Interviewer: The starting design is a 94-residue minibinder against the Stage 0 sporulation protein A homolog from Heliobacterium.

Target: MPKKVLIVDNSQFMRLLLKKMLIGTEYVVHEASSGSEAIYLWKSIQPDIATVDISMPEMDGFETIKAIKVLYPGAKIIVCSARNHESTVDDALRAGAVDYLVKPITKEKLLSMLKKIL

Starting binder: SEEDEEEEEILAKFFEDNPDFAEFYYSLMSEIEEGDLDEEELEALEKLFKKLERALVELAEKQDGDKELQEKIADIILELSEKVEEIKEKQEEQ

A model of the two together, with the target as the first chain:
């Protein structure tokens, strides 16, 4: 069964960019433009992993991660962040993320992370 | 290469409106061409790429109604990212 990746970001362009990194790979890509949409879609898609951008100004990415983990305790979530400060990393892990990626995200880093976790 | 000429035309138009980013782009290309970077130069290269990537993302987000342009900008970002990663790998092997 192909692994399903849910990309959660309110930026259409950022979703396009990450989706292009996964073209030609074994992953099936789904998108959500908000935390609310991600939580809603989780039931039907049951993704194997999600990337959640916490840099979104209109969306609290940490609260999204927490909500998903409450509903789906086994959910695997990678946080994408513009900042690599120690407090940001700690907050992501406390929210329930399994790991984090610092922007700019590269194809090599994304694929290596997916392979490591899945 | 001739396959990249369309991308260069897009960048040139962008740079006419955003000369500060032209400087970042050409600085990045100069560092990539040198190819034999010490640790301080590699850190500067990564900072330049981060600034350029952020600017290209912001440009692309302003073009929400022009999917073709967004696709080309995404390709440019990915190509730049690959070049930076290649230099990082070369430096780490040394």
């Amino acid at each position: 069964m192909p692994k399903k990746v849910l990309i959660v970001d309110n930026s259409q362009f950022m979703r396009l960019l990450l989706k292009k990194m996964l073209i030609g790979t074994e992953y099936v890509v789904h998108e959500a433009s908000s935390g609310s949409e991600a939580i809603y879609l989780w039931k039907s898609i049951q993704p194997d992993i999600a990337t959640v951008d916490i840099s979104m100004p209109e969306m609290d990415g940490f609260e999204t991660i927490k909500a998903i983990k409450v509903l789906y305790p086994g959910a695997k979530i990678i946080v994408c962040s513009a900042r690599n400060h120690e407090s940001t990393v700690d907050d992501a892990l406390r929210a329930g993320a399994v790991d984090y990626l610092v922007k700019p995200i590269t194809k090599e880093k994304l694929l290596s992370m997916l392979k490591k976790i899945l | 290469s001739e396959e990249d000429e369309e991308e260069e035309e897009i960048l040139a138009k962008f740079f006419e409106d955003n000369p500060d980013f032209a400087e970042f782009y050409y600085s990045l290309m100069s560092e990539i061409e040198e190819g034999d970077l010490d640790e301080e130069e590699l850190e500067a290269l990564e900072k330049l790429f981060k600034k350029l990537e952020r600017a290209l993302v912001e440009l692309a987000e302003k073009q929400d109604g022009d999917k073709e342009l967004q696709e080309k900008i995404a390709d440019i970002i990915l190509e730049l990212s690959e070049k930076v990663e290649e230099i990082k790998e070369k430096q780490e092997e040394q």

How does it sit?

Designer: All the structures and binding effects here are computed predictions, not laboratory measurements. Binder helix 3 lies against target Phe13, Met14 and Pro104. Helix 4 covers target Phe13, Leu16, Leu17 and Met21, while its Glu71 and Asp75 form salt bridges with target Lys20.

Interviewer: Binder Ser81 grazes target Thr106, while binder Phe21, Phe24 and Asp36 make no lasting contact. Do F21Y, F24H, D36G and S81Q together raise, lower or preserve binding?

Designer: They raise predicted binding, and this mutant becomes the working design. Gln81, on helix 4, hydrogen-bonds to the target backbone at Ile105 and Lys107 and rests against Thr106. Its longer reach may explain the gain, though no substitution is tested alone.

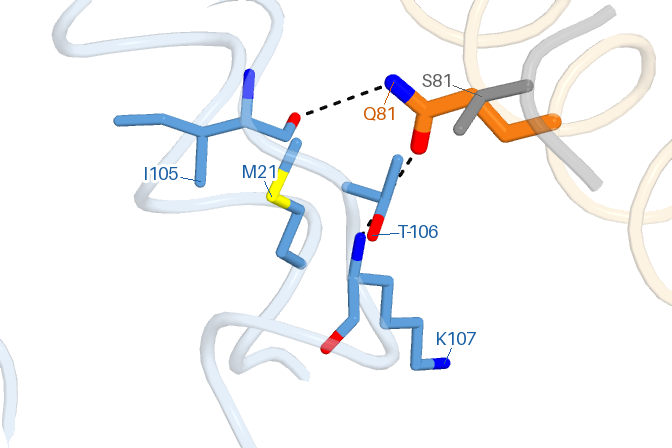
S81Q, with the old side chain gray, the new one orange, and target Met21, Ile105, Thr106 and Lys107 blue. In every panel, a dashed line is a polar contact in that particular model; the discussion ignores those that don't recur across predictions.

Interviewer: Binder Leu78 nestles against target Leu17, Lys20 and Met21. With L78K, should we expect improvement?

Designer: No, expect a steep decline, with no reliable placement of the binder. Burying a charge in that hydrophobic patch is probably too costly.

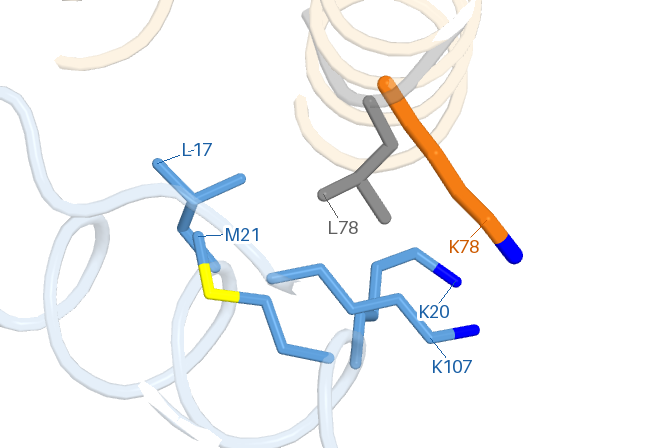
L78K overlaid on the earlier pose, beside target Leu17, Lys20 and Met21.

Interviewer: Binder Ile73 leans on target Phe13. Would I73W bind any differently from the working design?

Designer: Yes, far more weakly in the prediction. Tryptophan only brushes Phe13, and binder Gln70 loses a hydrogen bond to target Gln12. The large ring seems a poor fit.

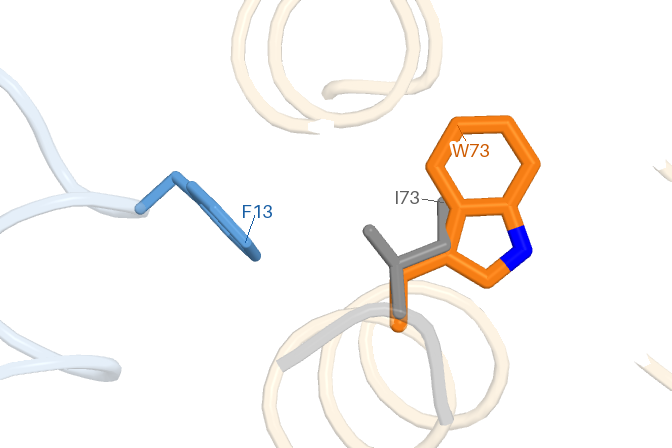
I73W beside target Phe13.

Interviewer: Binder Glu71 touches target Leu16 and Lys20, binder Gln81 holds the target backbone, and binder Lys67 and Gln91 have no stable partners. How would K67D, E71D, Q81M and Q91A change engagement?

Designer: They weaken modelled engagement, and the binder shifts. Its Asp67 hydrogen-bonds to target Gln12, and its Asp71 keeps the salt bridge but leaves target Leu16. Methionine cannot make glutamine's side-chain hydrogen bonds. Either loss could contribute.

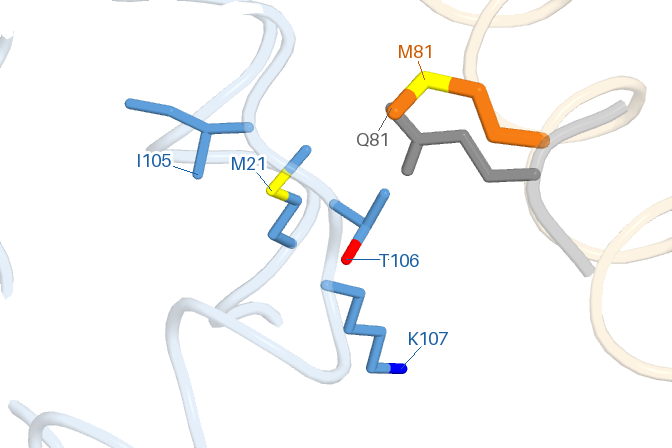
Q81M near target Ile105, Thr106 and Lys107.

Interviewer: Binder Ala74 sits against target Phe13 and Lys20. Does A74F raise, lower or preserve binding?

Designer: It sharply lowers predicted binding, leaving no dependable pose. There is probably no room for a ring where helix 4 approaches so closely.

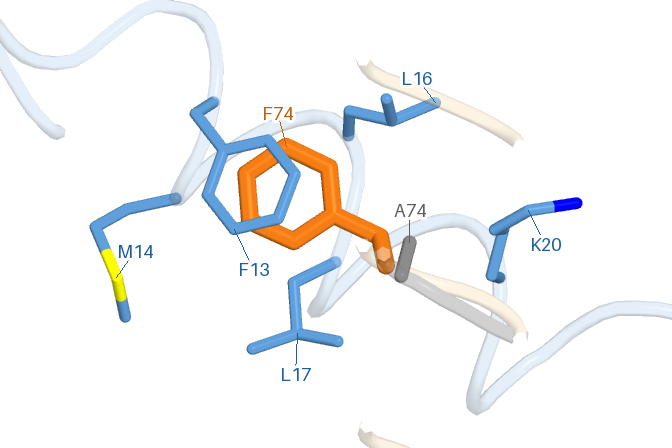
A74F overlaid on the earlier pose, among target Phe13, Leu16, Leu17 and Lys20.

Interviewer: Binder Glu85 lies near the similarly charged target Glu108. Should we expect E85Q to help?

Designer: No, expect no meaningful change, so Glu85 stays. Glutamine just skims Glu108. The repulsion it removes may be minor, perhaps screened by water.

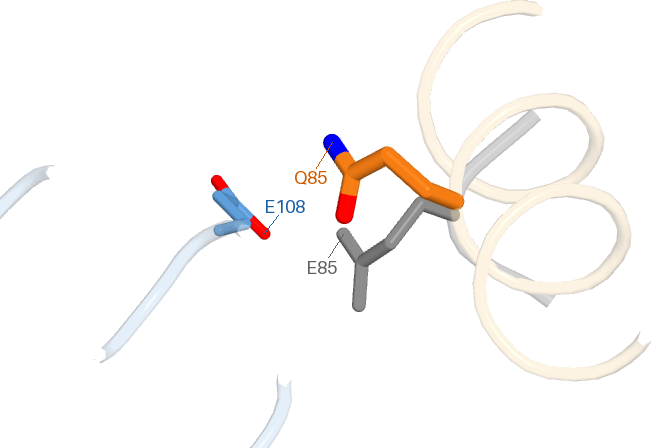
E85Q beside target Glu108.

Interviewer: Binder Ile73, Ala74 and Leu78 cover the target patch from Phe13 to Met21, and binder Gln81 bonds to the target backbone. Would I73F, A74L, L78W and Q81S alter binding?

Designer: Yes, it is predicted to be much weaker, with no trustworthy arrangement. Crowding and the shorter reach at position 81 are plausible causes, but cannot be separated.

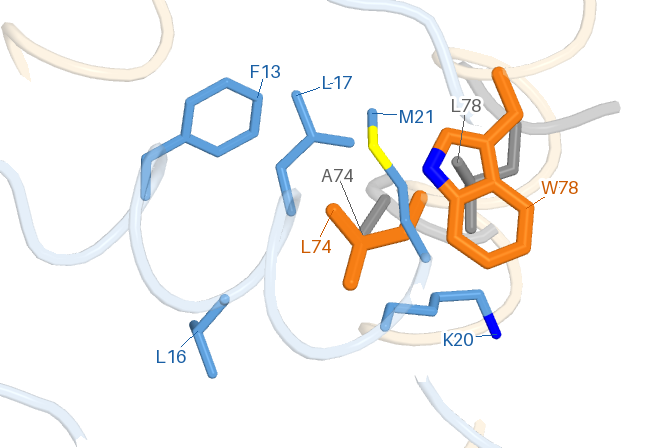
A74L and L78W with target Phe13, Leu17, Lys20 and Met21.

Interviewer: Lys50, on binder helix 3, rests on target Pro104. How would K50F change engagement?

Designer: It leaves computed engagement about the same and is not kept. Phenylalanine also touches Pro104, apparently offering little beyond lysine's hydrocarbon stem.

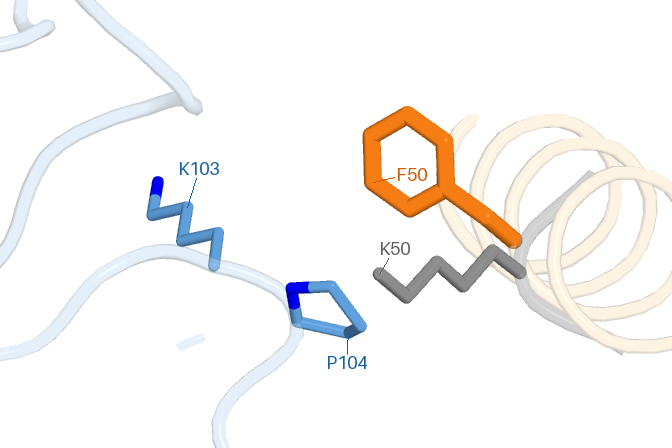
K50F near target Lys103 and Pro104.

Interviewer: Back at binder Ala74, against target Phe13 and Lys20, does A74V raise, lower or preserve binding?

Designer: It greatly lowers predicted binding. Valine keeps those partners and adds target Leu16 and Leu17, so the contacts alone don't explain it. Its branched shape may crowd the interface or suit the helix less well.

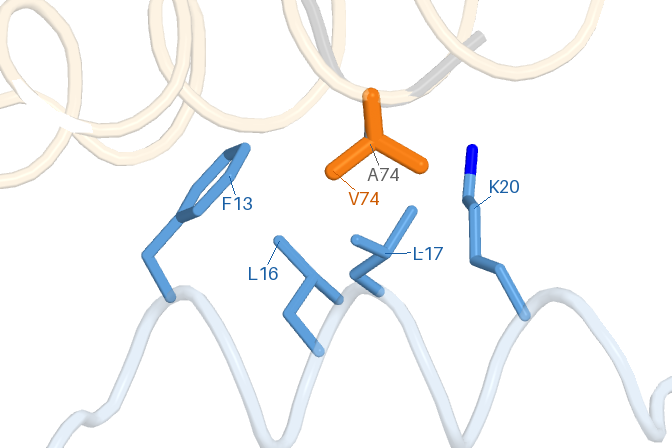
A74V among target Phe13, Leu16, Leu17 and Lys20.

Interviewer: Binder Glu53 touches target Pro104, and binder Val57 meets target Phe13 and Met14. Binder Gln70 and Glu71 span target Gln12, Phe13, Leu16 and Lys20. Should E53M, V57I, Q70N and E71Q improve things?

Designer: No, expect a decline. Binder Ile57 gains target Leu17, but binder Asn70 lacks the hydrogen bond to Gln12, and the Lys20 salt bridge from position 71 becomes a hydrogen bond. Those polar losses may outweigh the added packing.

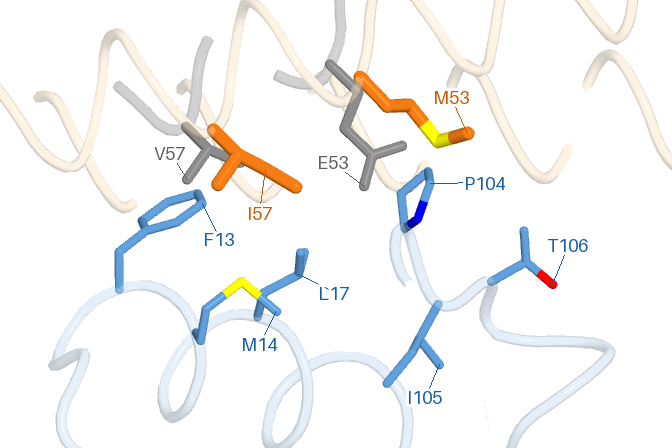
V57I and E53M with target Phe13, Met14, Leu17 and Pro104.

Interviewer: Binder Glu53 meets target Pro104, binder Ile73 and Leu78 cover the hydrophobic patch, and binder Glu85 neighbours target Glu108. Would a mutant with E53M, I73Y, L78Y and E85R bind differently?

Designer: Yes, far more weakly by prediction, and its placement is uncertain. The bulky tyrosines may disrupt packing, though neither is isolated.

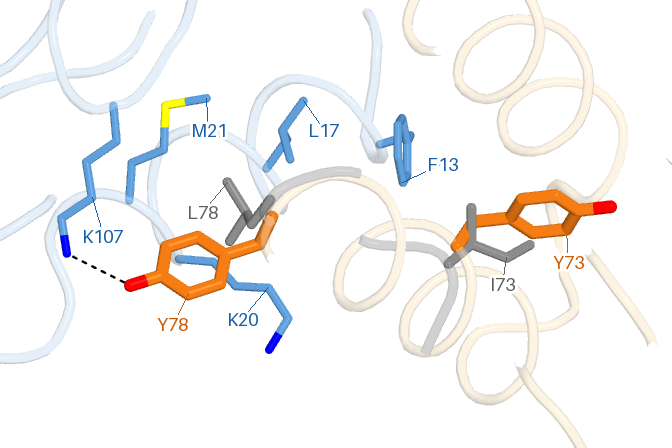
L78Y and I73Y near target Phe13, Leu17, Lys20 and Met21.

Interviewer: How would A74S change engagement, given binder Ala74's contact with target Phe13 and Lys20?

Designer: It weakens modelled engagement. Serine keeps Phe13 and hydrogen-bonds to Lys20, while binder Gln70 loses its bond to target Gln12. Alongside valine and phenylalanine, this suggests the site needs something both small and nonpolar.

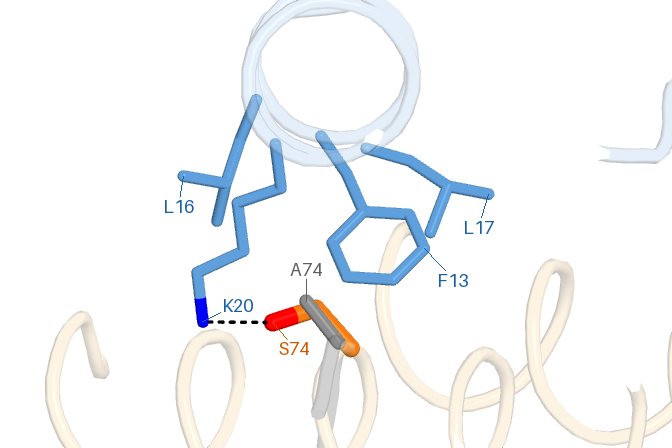
A74S among target Phe13, Leu16, Leu17 and Lys20.

Interviewer: Binder Ile77 presses against target Phe13 and Leu17. Does I77M raise, lower or preserve binding?

Designer: It lowers predicted binding. Methionine has the same partners, so the contacts offer no explanation. Its more flexible chain may cost more to hold still.

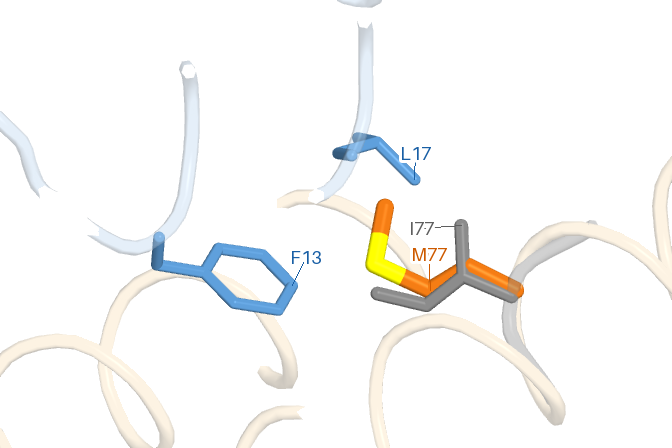
I77M beside target Phe13 and Leu17.

Interviewer: Glu23, on binder helix 2, has no regular contact with the target. If we introduced E23I, should we expect improvement?

Designer: Yes, improvement is expected, and this becomes the working design. Ile23 settles against target Lys103 and Pro104, and the pose shifts. Binder Asp20 now reaches target Phe13 and Met14, while Lys50 and Val57 on helix 3 lose their packing. A hydrophobic side chain probably helps draw helix 2 onto the proline ring and lysine stem.

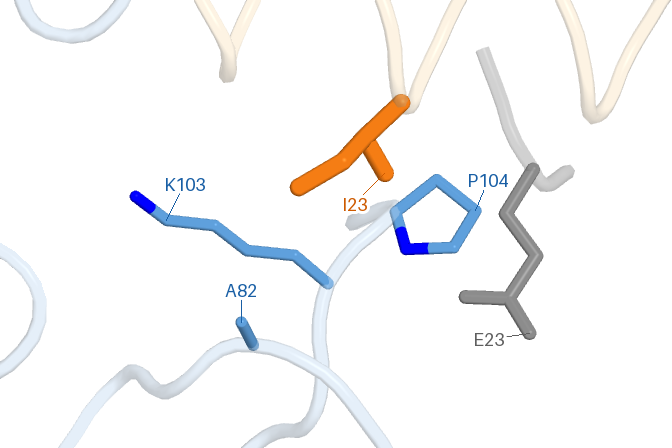
E23I near target Lys103 and Pro104, with the old binder overlaid on the new pose.

Interviewer: With binder Ile23 on target Lys103 and Pro104, would I23L bind any differently?

Designer: Essentially no differently in the prediction, so Ile23 stays. Leucine keeps both partners, suggesting that either shape serves. Among other adjustments, binder His24 gains target Phe13 but loses its hydrogen bond to the backbone of target Ile105.

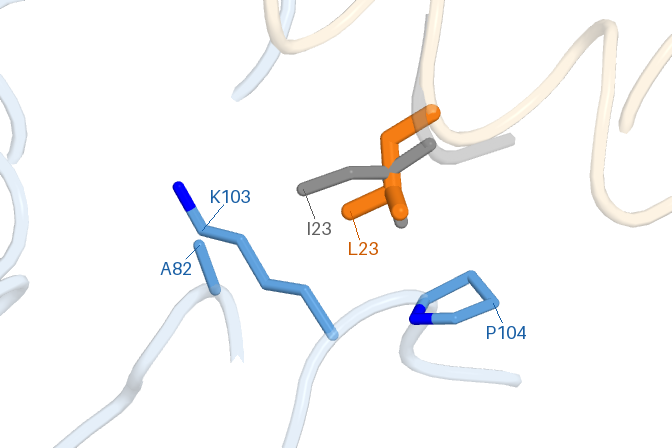
I23L near target Ala82, Lys103 and Pro104.

Interviewer: Binder Gln70 hydrogen-bonds to target Gln12. How would Q70M change engagement?

Designer: It strengthens predicted engagement and joins the working design. Methionine lies across target Gln12, Phe13 and Leu16, and binder Ala74 also gains Leu16. Covering that largely nonpolar surface seems worth more than the hydrogen bond.

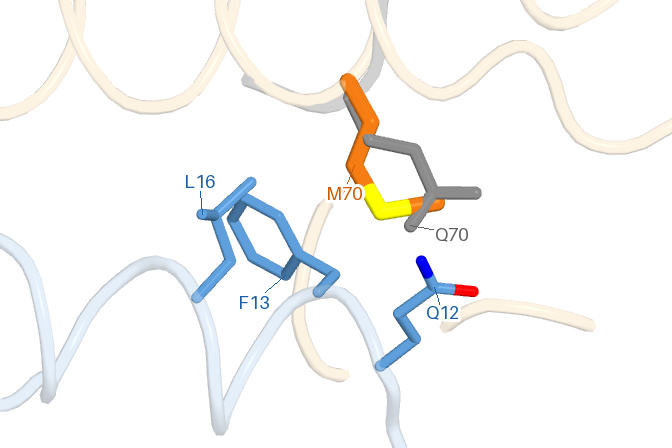
Q70M with target Gln12, Phe13 and Leu16.

Interviewer: Binder Glu71 contacts target Leu16 and Lys20, forming a salt bridge with the latter. Does E71Y raise, lower or preserve binding?

Designer: It lowers computed binding severely. Tyrosine finds no lasting partner and the binder shifts, its Asp20, Met70 and Asp75 each losing some packing. Glutamate's charge and reach probably help position helix 4.

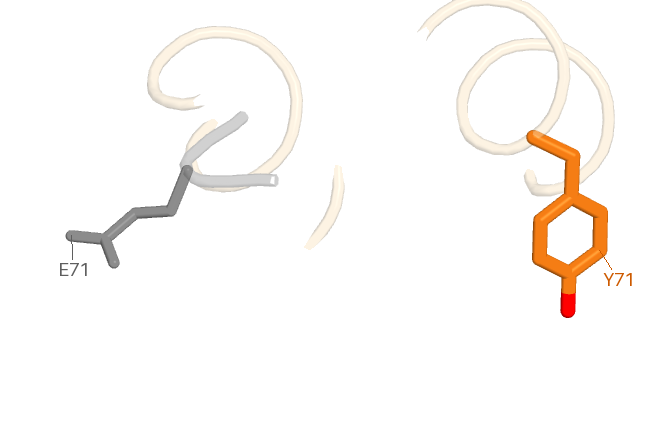
E71Y, with the old binder overlaid on the new pose and no target residue near enough to draw.

Interviewer: Binder Asp20 touches target Phe13 and Met14, lies near target Asp9 and pairs with target Lys103. Binder Met70, Ala74 and Leu78 line the hydrophobic patch. Should D20G, M70L, A74D and L78F bring improvement?

Designer: No, expect a large decline, without a credible pose. A buried charge at position 74, a lost salt bridge or glycine loosening helix 2 could each contribute.

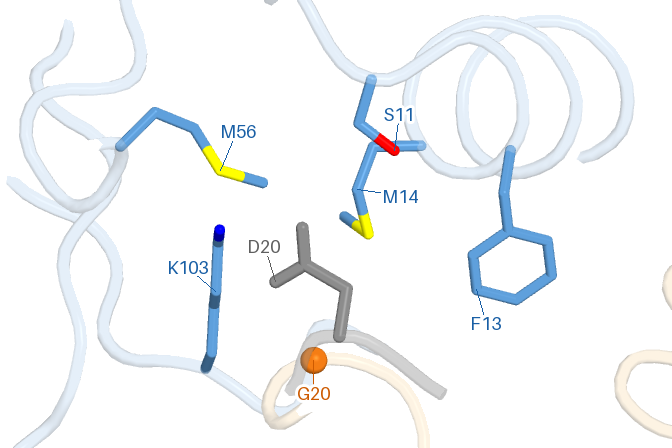
D20G overlaid on the earlier pose, near target Phe13, Met14 and Lys103.

Interviewer: Which design comes out best overall?

Designer: The one carrying F21Y, E23I, F24H, D36G, Q70M and S81Q. It is predicted to bind far better than the start, through a confidently modelled interface on helices 2 and 4.

Final binder: SEEDEEEEEILAKFFEDNPDYAIHYYSLMSEIEEGGLDEEELEALEKLFKKLERALVELAEKQDGDKELMEKIADIILELQEKVEEIKEKQEEQ

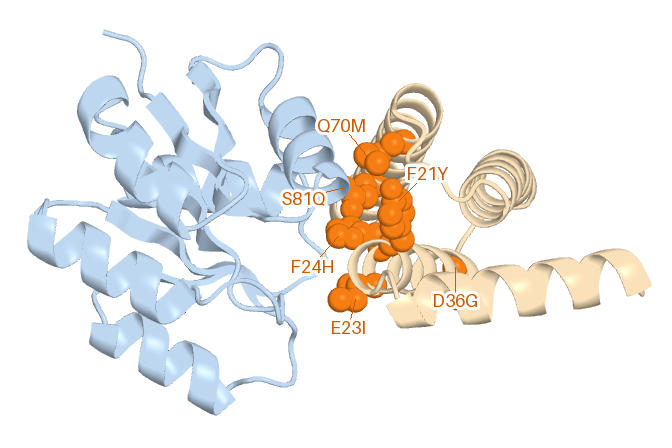
The final complex, with the target pale blue, the binder pale orange and side chains that differ from the start as orange spheres.

Interviewer: What does this target want from a binder?

Designer: The predictions favor closely fitted nonpolar side chains over target Phe13, Leu16, Leu17 and Met21, supplied by binder Met70, Ile77, Leu78 and a small Ala74. Beside them, binder Glu71 and Asp75 pair with target Lys20. They also favor isoleucine or leucine at binder position 23, against target Lys103 and Pro104. Binder His24 and Gln81 hydrogen-bond to the backbone of target Ile105, though their separate contributions are unknown.

The predictions argue against enlarging binder Ala74 or making it polar, and against lysine at 78, tryptophan at 73, methionine at 77 or tyrosine at 71. Added hydrophobic surface appears to help only where it fits and leaves the salt bridges to target Lys20 intact.